# Side-chain swaps in a minibinder against a TetR/AcrR family regulator

The target was a TetR/AcrR family transcriptional regulator from Mycobacteriales.

Target sequence: MSPAGSGDAGAAAKGDGSPTVGPERHRNAVQQAAARLFSEKGFTATGVREIAGEAGVDPALVIRYFGSKEKLFLRTMTMSVDFADLMGGPLDGLGERAVAFVLDRTRGLVVNGPDATRSYSAGVFAALLRASDRPTVRAHLAESVEEMFVGLVAGRLSGADADLRARLMAAQLTGLMTAMHVVEDPGLTDASDADIVRYYGRSIQQLIEG

Starting binder sequence: SKEKKEIAKLAKKLLKKIQEKLDNDDSDDLEGFQEAFMAHIFLEILLSLDPETYTDRQIKRVKKIAKKYG

The two are predicted to dock like this:
Amino acid sequence: MSPAGSGDAGAAAKGDGSPTVGPERHRNAVQQAAARLFSEKGFTATGVREIAGEAGVDPALVIRYFGSKEKLFLRTMTMSVDFADLMGGPLDGLGERAVAFVLDRTRGLVVNGPDATRSYSAGVFAALLRASDRPTVRAHLAESVEEMFVGLVAGRLSGADADLRARLMAAQLTGLMTAMHVVEDPGLTDASDADIVRYYGRSIQQLIEG
Amino acid sequence: SKEKKEIAKLAKKLLKKIQEKLDNDDSDDLEGFQEAFMAHIFLEILLSLDPETYTDRQIKRVKKIAKKYG
């Protein structure tokens, strides 16, 4: 029942002349509620009033702070720097590491103030994909894939058709993410993670190596 | 290299400028908002990397962002 404000930022006692942190705390609470609800239920099933209720604010403030439910969705459904660190790492063994990363269900979403670090979450990708019938969400997803998969790899590949190979790698990884986290194919979700990494990671590694 | 270090400095400046634009966004332009937001994300990612690893594609994109938002 207790929102985080009492134990962390040291919100001052009201009325003593100290600067209020109320609006920034409310914005952060809304972003956190939205990130959780969108990643769990998707864009359509999540309402502005539901977000506001969880954040402890009036629904009108959600729109005032963020402009629209869709802008708030775009702000919160963003793939993380941790995934970019992975894809920008050494090319040797990258295929297996990328598949292992995609299969790891323990990663969470963290969205905080200006210094917040975002982490990969299977729910973020699923939410983006499910809402991609909306043109702006589709553009957001496409650009996220471009930045996270293609842009970090293509310029480092040697040999013929490096750009195409990087794009095929991205297609294979997002295909696995779709099968595991959106479709939830029992034949894959019940399979050994080690076997998926071995077979699928080697396939992706062939595209990296040429 | 000196160019990659200068690109990192430019990216830091652009990140701050685009963040202010996003924080003060009061328009109905969802497409413009999404474009600015992705530019911000790209710059965040780039600045998390060692500048010596920047590719020609990344450098070109920083320059394109600078033309639009600089």
């Amino acid at each position: 029942m207790s929102p985080a404000g009492s134990g962390d930022a040291g919100a001052a006692a009201k009325g003593d002349g100290s600067p209020t942190v109320g609006p920034e705390r409310h914005r952060n609470a809304v972003q956190q509620a939205a990130a959780r609800l969108f990643s769990e239920k998707g864009f359509t099933a999540t309402g502005v009033r539901e977000i506001a209720g969880e954040a402890g604010v009036d629904p009108a403030l959600v729109i005032r702070y963020f402009g629209s439910k869709e802008k708030l969705f775009l702000r919160t459904m963003t793939m993380s720097v941790d995934f970019a660190d992975l894809m920008g790492g050494p090319l040797d063994g990258l295929g297996e590491r990328a598949v292992a990363f995609v299969l790891d269900r323990t990663r969470g979403l963290v969205v905080n103030g200006p210094d917040a670090t975002r982490s990969y979450s299977a729910g973020v990708f699923a939410a983006l994909l499910r809402a991609s019938d909306r043109p702006t969400v589709r553009a957001h997803l496409a650009e996220s894939v471009e930045e996270m998969f293609v842009g970090l790899v293509a310029g480092r590949l040697s040999g013929a058709d490096a750009d195409l190979r990087a794009r095929l790698m991205a297609a294979q990884l997002t295909g696995l993410m779709t099968a595991m986290h959106v479709v939830e194919d029992p034949g894959l979700t019940d399979a050994s993670d080690a076997d998926i990494v071995r077979y699928y990671g080697r396939s992706i590694q062939q595209l990296i190596e040429g | 290299s000196k160019e990659k270090k200068e690109i990192a400095k430019l990216a830091k400046k652009l990140l701050k400028k685009i963040q202010e634009k996003l924080d003060n966004d009061d328009s109905d332009d969802l497409e413009g908002f999404q474009e600015a937001f992705m530019a911000h994300i790209f710059l965040e990612i780039l600045l998390s990397l060692d500048p010596e690893t920047y590719t020609d594609r990344q450098i070109k994109r920083v320059k394109k962002i600078a033309k639009k938002y600089g």

All structures, and the effects of every sequence change, were computed rather than measured.

## The central face of binder helix 2

The binder swap Ile41→Val was computed to be roughly neutral, so the starting design remained the template, the best design so far. In helix 2, isoleucine had rested against target Thr78, whereas the shorter valine only grazed target Thr78 and Met148. That hydrophobic contact apparently contributed little.

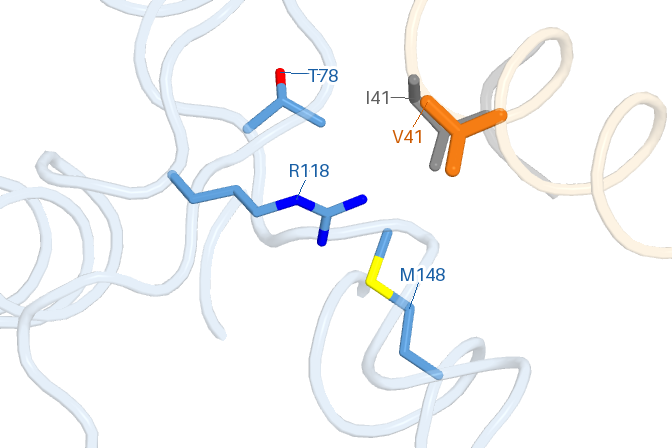
Ile41→Val near target Thr78, Arg118 and Met148, with the old side chain in gray, the new one in orange and target residues in blue. Each close-up shows one of several predicted models, with close polar atoms joined by dashes; a bond that most other predictions lack is treated as absent in the text.

The Phe42→Leu mutant was predicted to bind far more weakly and was discarded. The helix 2 phenylalanine had lain against target Glu147, and with leucine no reliable complex emerged. The broad ring may have covered the glutamate's aliphatic stem better, although that contact hardly explained so large a loss.

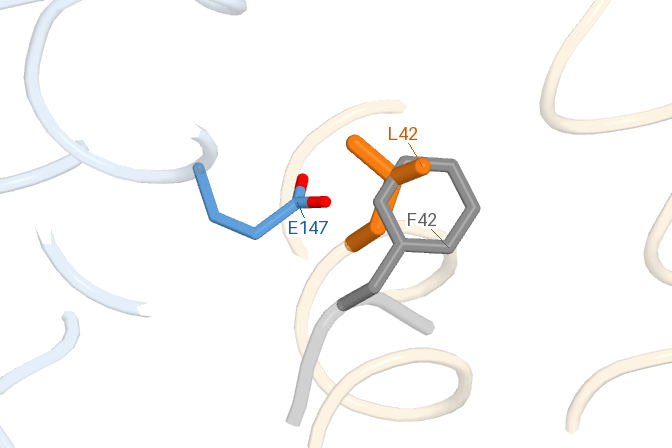
Phe42→Leu beside target Glu147, with the mutant superimposed on the template's pose.

Phe37→Val was computed to be favorable and gave a new template. Phenylalanine had reached from helix 2 to target Arg75, Thr78 and His140, while valine touched only His140. Binder Asp23 gained a contact with target Arg27 and a salt bridge to target Arg75. Binder Met38 lost its contact with target His140, and binder Glu44 its salt bridge to target Arg118. Removing the ring may have let the binder settle differently and freed the target's Arg75 to pair with the aspartate.

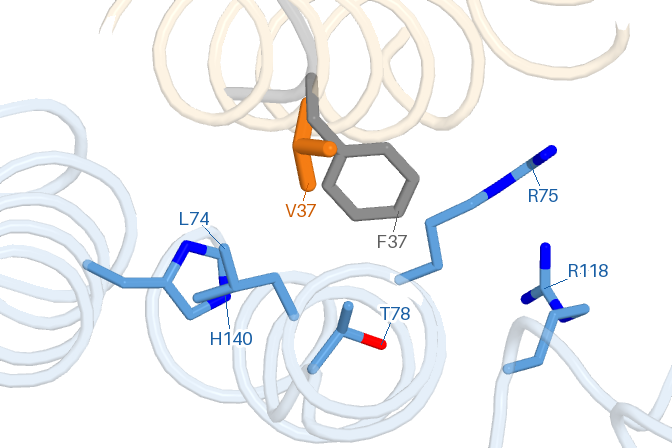
Phe37→Val among target Leu74, Arg75, Thr78, Arg118 and His140.

One helical turn away, Phe33→Leu was computed to be unfavorable and was not kept. Both side chains lay against target Lys71 and Arg75, but binder Asp23 no longer touched target Arg27. An aromatic face plausibly suited these long, positively charged side chains better than a smaller, branched group.

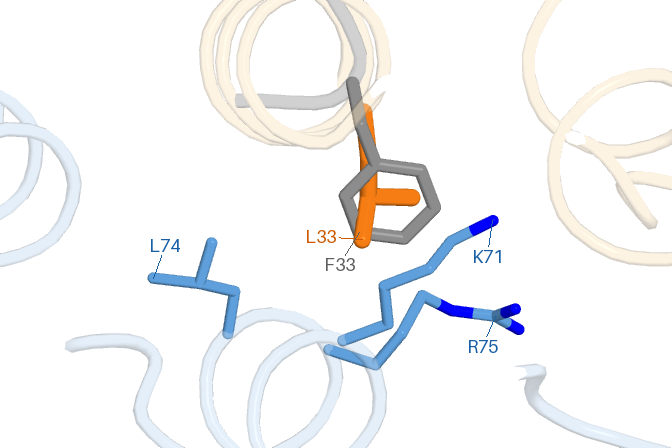
Phe33→Leu beside target Lys71, Leu74 and Arg75.

## Binder helix 1 and the length of helix 2

Predicted binding was much weaker for Asp23→Asn/Met38→Tyr/Glu44→Arg, which was dropped. No dependable pose was obtained. Asparagine removed the helix 1 charge that had paired with target Arg75. In helix 2, tyrosine added bulk where methionine had met target Glu143 and Ser144, and arginine reversed a charge that had only skimmed target Val81 and Thr117. Any of these could have been responsible.

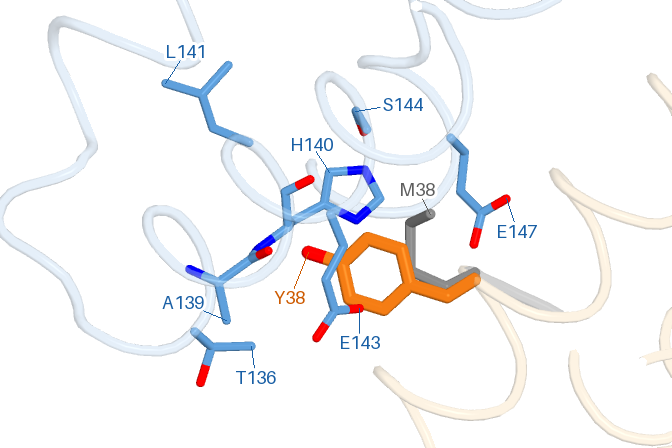
Met38→Tyr near target His140, Glu143 and Ser144, with the mutant overlaid on the template's pose.

Leu22→Tyr/Gln34→Tyr/Glu44→Arg was computed to be strongly unfavorable and was set aside. Binder Leu22, in helix 1, had formed a backbone hydrogen bond with target Arg75. Binder Gln34, in helix 2, had fitted against target Leu74, Thr136 and His140 and hydrogen-bonded to target Glu143. A rigid ring may have suited that site poorly, but the mutant's placement was too uncertain to tell. Glu44→Arg recurred here without ever being tested alone.

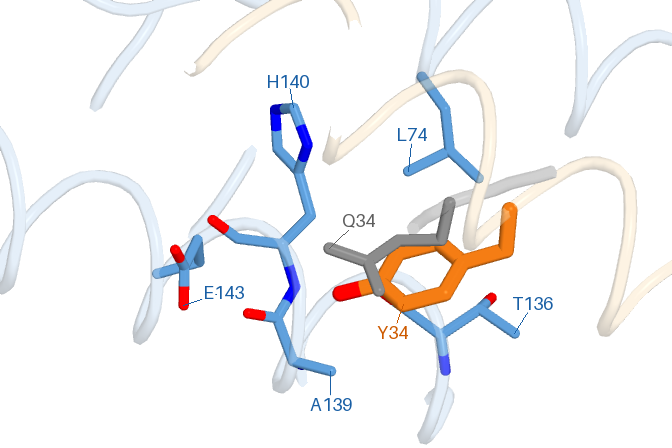
Gln34→Tyr among target Leu74, Thr136, Ala139, His140 and Glu143.

The Leu22→Arg/Asp23→Glu/Phe42→Leu mutant was predicted to bind much more weakly, leaving the template unchanged. It had no credible pose. Arginine put a positive charge near target Arg75, and glutamate lengthened that residue's salt-bridge partner. However, Phe42→Leu alone had been very costly in the starting design, so little could be inferred about the helix 1 swaps.

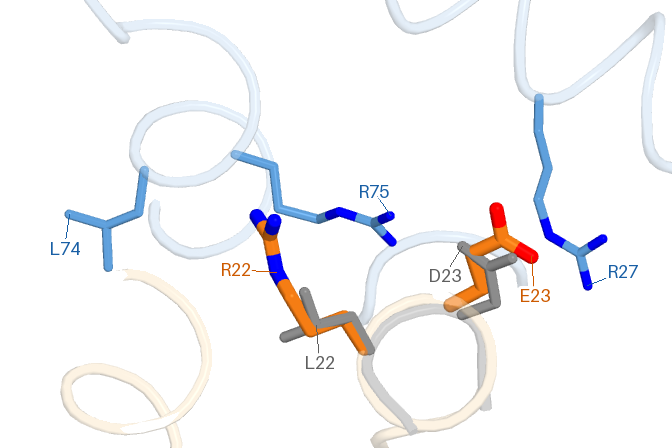
Leu22→Arg/Asp23→Glu near target Arg27, Leu74 and Arg75, with the mutant placed on the template's pose.

Leu49→Val made essentially no computed difference and was not adopted. In the loop after helix 2, leucine had brushed target Leu152, and valine brushed target Asp85 instead. Binder Glu44 regained its salt bridge to target Arg118 without evident benefit, suggesting that both this pair and the loop position were peripheral.

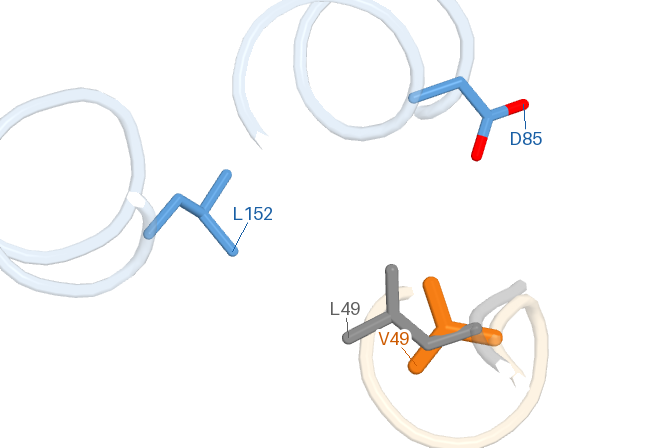
Leu49→Val near target Asp85 and Leu152.

Leu30→Glu/Phe33→Gln/Ile41→Leu was computed to be highly unfavorable and was rejected. The mutant could not be placed reliably. Binder Leu30, early in helix 2, had nestled against target Glu70, Lys71 and Thr136, so glutamate risked repulsion from the first of these. Glutamine removed the ring over target Lys71 and Arg75, and leucine reshaped the side chain facing target Thr78. Losing nonpolar cover was a plausible cause, though no swap was isolated.

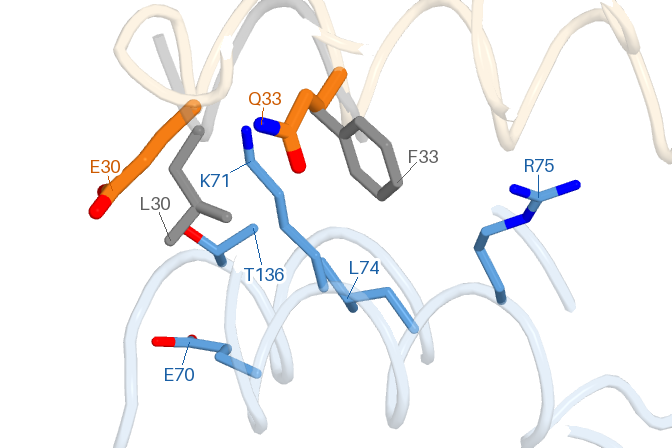
Leu30→Glu/Phe33→Gln near target Glu70, Lys71, Leu74, Arg75 and Thr136, with the mutant superimposed on the template's pose.

Weaker binding was predicted for Asp23→Glu/Phe33→Thr/Ile45→Gln, and the template was retained. Binder Glu23 still touched target Arg27 but lacked the salt bridge to target Arg75, and binder Thr33 reached only target Lys71. Late in helix 2, binder Gln45 kept isoleucine's contact with target Met148 but exchanged target Ala84 for Val81. Binder Met38 recovered its contact with target His140. Losing two interactions with the target's Arg75 may have outweighed that gain.

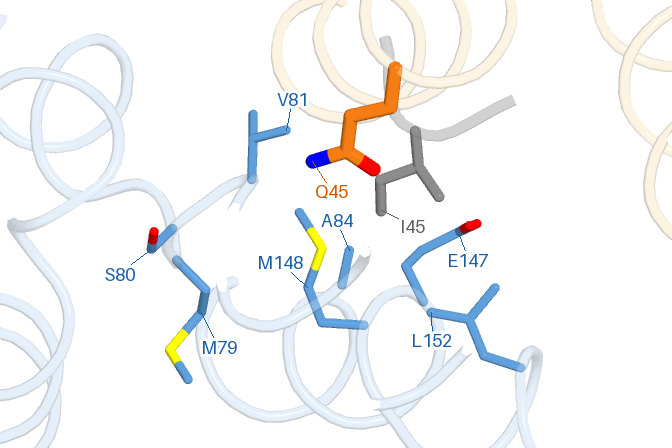
Ile45→Gln near target Val81, Ala84 and Met148.

## Binder helices 2 and 3

The computed effect of Ile45→Phe/Arg61→Val/Tyr69→Phe was strongly unfavorable, and the mutant was abandoned. No trustworthy complex was found. Phenylalanine enlarged the side chain that had fitted against target Ala84 and Met148, and valine removed a salt bridge from helix 3 to target Glu147. Binder Tyr69, also in helix 3, had made no consistent target contact. Crowding or the lost charge pair therefore seemed the likelier explanations.

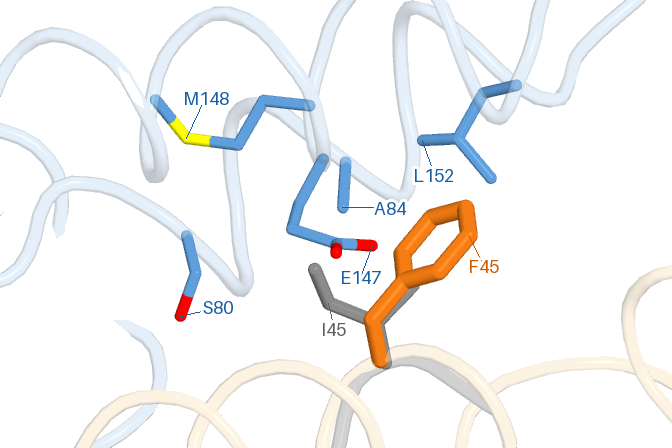
Ile45→Phe near target Ala84, Glu147 and Met148, with the mutant overlaid on the template's pose.

The Ile41→Asn mutant was predicted to bind far more tightly and became the template. Asparagine preserved the contact with target Thr78 and added a hydrogen bond to the backbone of target Met79. Binder Met38 again met target His140, and binder Arg57, in helix 3, gained a salt bridge to target Glu147. Because valine had changed little here, the benefit probably came from the amide rather than from reduced bulk. Loops often expose backbone groups that a short polar side chain can satisfy.

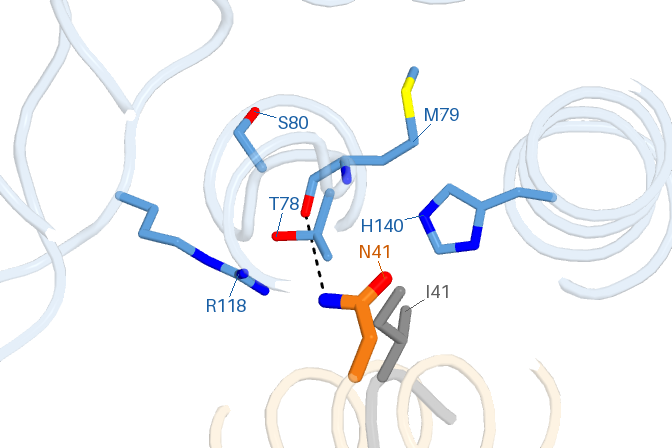
Ile41→Asn beside target Thr78, Met79 and Ser80.

Leu30→Arg/Val37→Lys/Ile45→Val was computed to be very unfavorable and was not carried forward. Its pose was unresolved. In the template, binder Leu30 had contacted target Glu70, Lys71, Leu74 and Thr136, and binder Val37 had contacted target Arg75 and His140. Both swaps thus put long cations into packed sites beside positive target residues. Valine also shortened the side chain facing target Val81 and Ala84. These effects could not be separated.

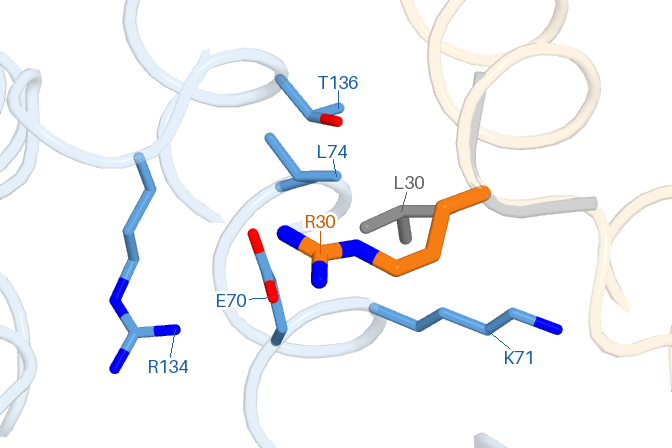
Leu30→Arg near target Glu70, Lys71, Leu74 and Thr136, with the mutant placed on the template's pose.

Tighter binding was predicted for Gln34→Arg/Glu35→Gln/Ser48→Ala, and all three helix 2 swaps entered the template. Binder Arg34 kept glutamine's contacts with target Leu74, Thr136 and His140 and added target Ala139. A salt bridge to target Glu143 replaced the hydrogen bonds to target His140 and Glu143, and binder Arg61 also paired with that glutamate. Binder position 35 made no persistent contact before or after. Serine had rested on target Val81, whereas alanine only grazed target Val81 and Asp85. Better charge matching was a reasonable explanation, but no single swap could be credited.

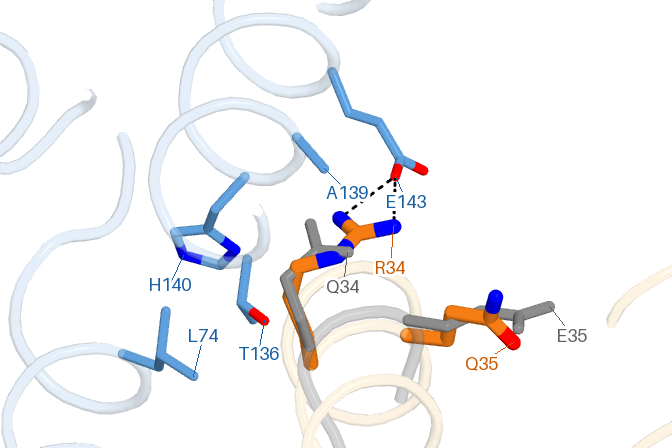
Gln34→Arg/Glu35→Gln near target Leu74, Thr136, Ala139, His140 and Glu143.

Glu31→Ala/Phe33→Ala/Glu44→Pro was predicted to weaken binding greatly and was discarded. Binder position 31 lost a marginal contact with target Thr136, and binder Ala33 retained target Lys71 but not Arg75. Binder Pro44 lost glutamate's contact with target Thr117, and the hydrogen bond from binder Asn41 to target Met79 disappeared. Proline may have distorted helix 2 near that bond, though removal of the ring could also have contributed.

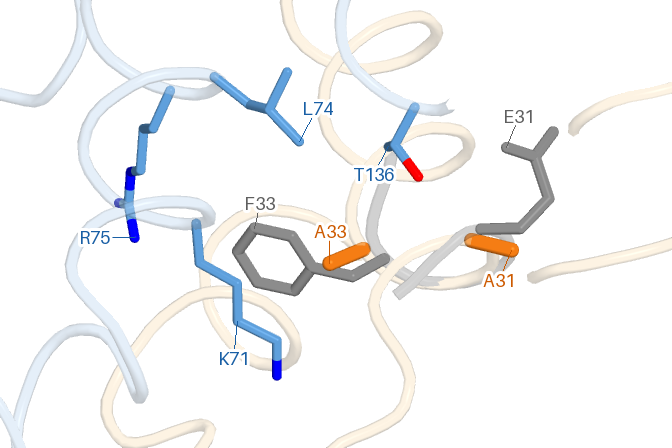
Glu31→Ala/Phe33→Ala near target Lys71, Leu74, Arg75 and Thr136.

## The complete interface

The best design carried Gln34→Arg/Glu35→Gln/Phe37→Val/Ile41→Asn/Ser48→Ala. Its interface was modelled with confidence, and it was predicted to bind far more tightly than the starting design.

Final binder sequence: SKEKKEIAKLAKKLLKKIQEKLDNDDSDDLEGFRQAVMAHNFLEILLALDPETYTDRQIKRVKKIAKKYG

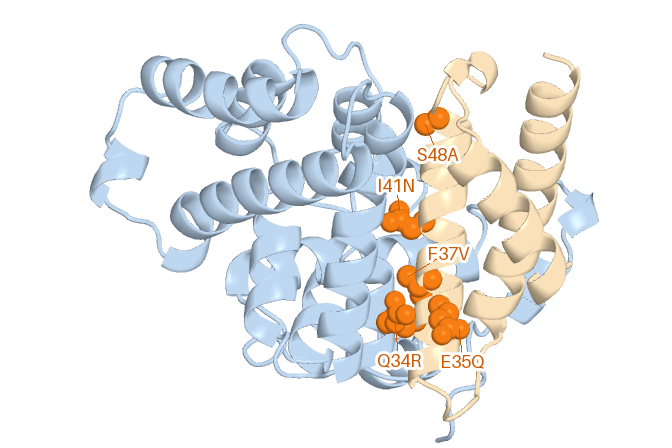
The final complex, with the target in pale blue, the binder in pale orange and the side chains that differ from the start as orange spheres.

The predictions favored a binder whose helix 2 combined nonpolar packing with well-placed polar groups. Single swaps gave the clearest support: asparagine at binder position 41 for the backbone of target Met79, a compact valine at 37 beside target His140, and phenylalanine both at 33, over target Lys71 and Arg75, and at 42, against target Glu147.

Combined swaps and modelled contacts gave more tentative support to binder Leu30 and Ile45 as nonpolar anchors, near target Leu74 and Ala84 respectively. They also pointed to matched charges, with binder Asp23 and Asp25 facing target Arg27, Arg75 and Lys71, and binder Arg34, Arg57 and Arg61 facing target Glu143 and Glu147.

The predictions argued against shrinking binder Phe33 or Phe42 and against an aromatic ring at binder position 37. Charges at binder positions 30 and 37, rings at 34 and 45, tyrosine at 38, and arginine or proline at 44 also looked best avoided, although they were tested only alongside other swaps.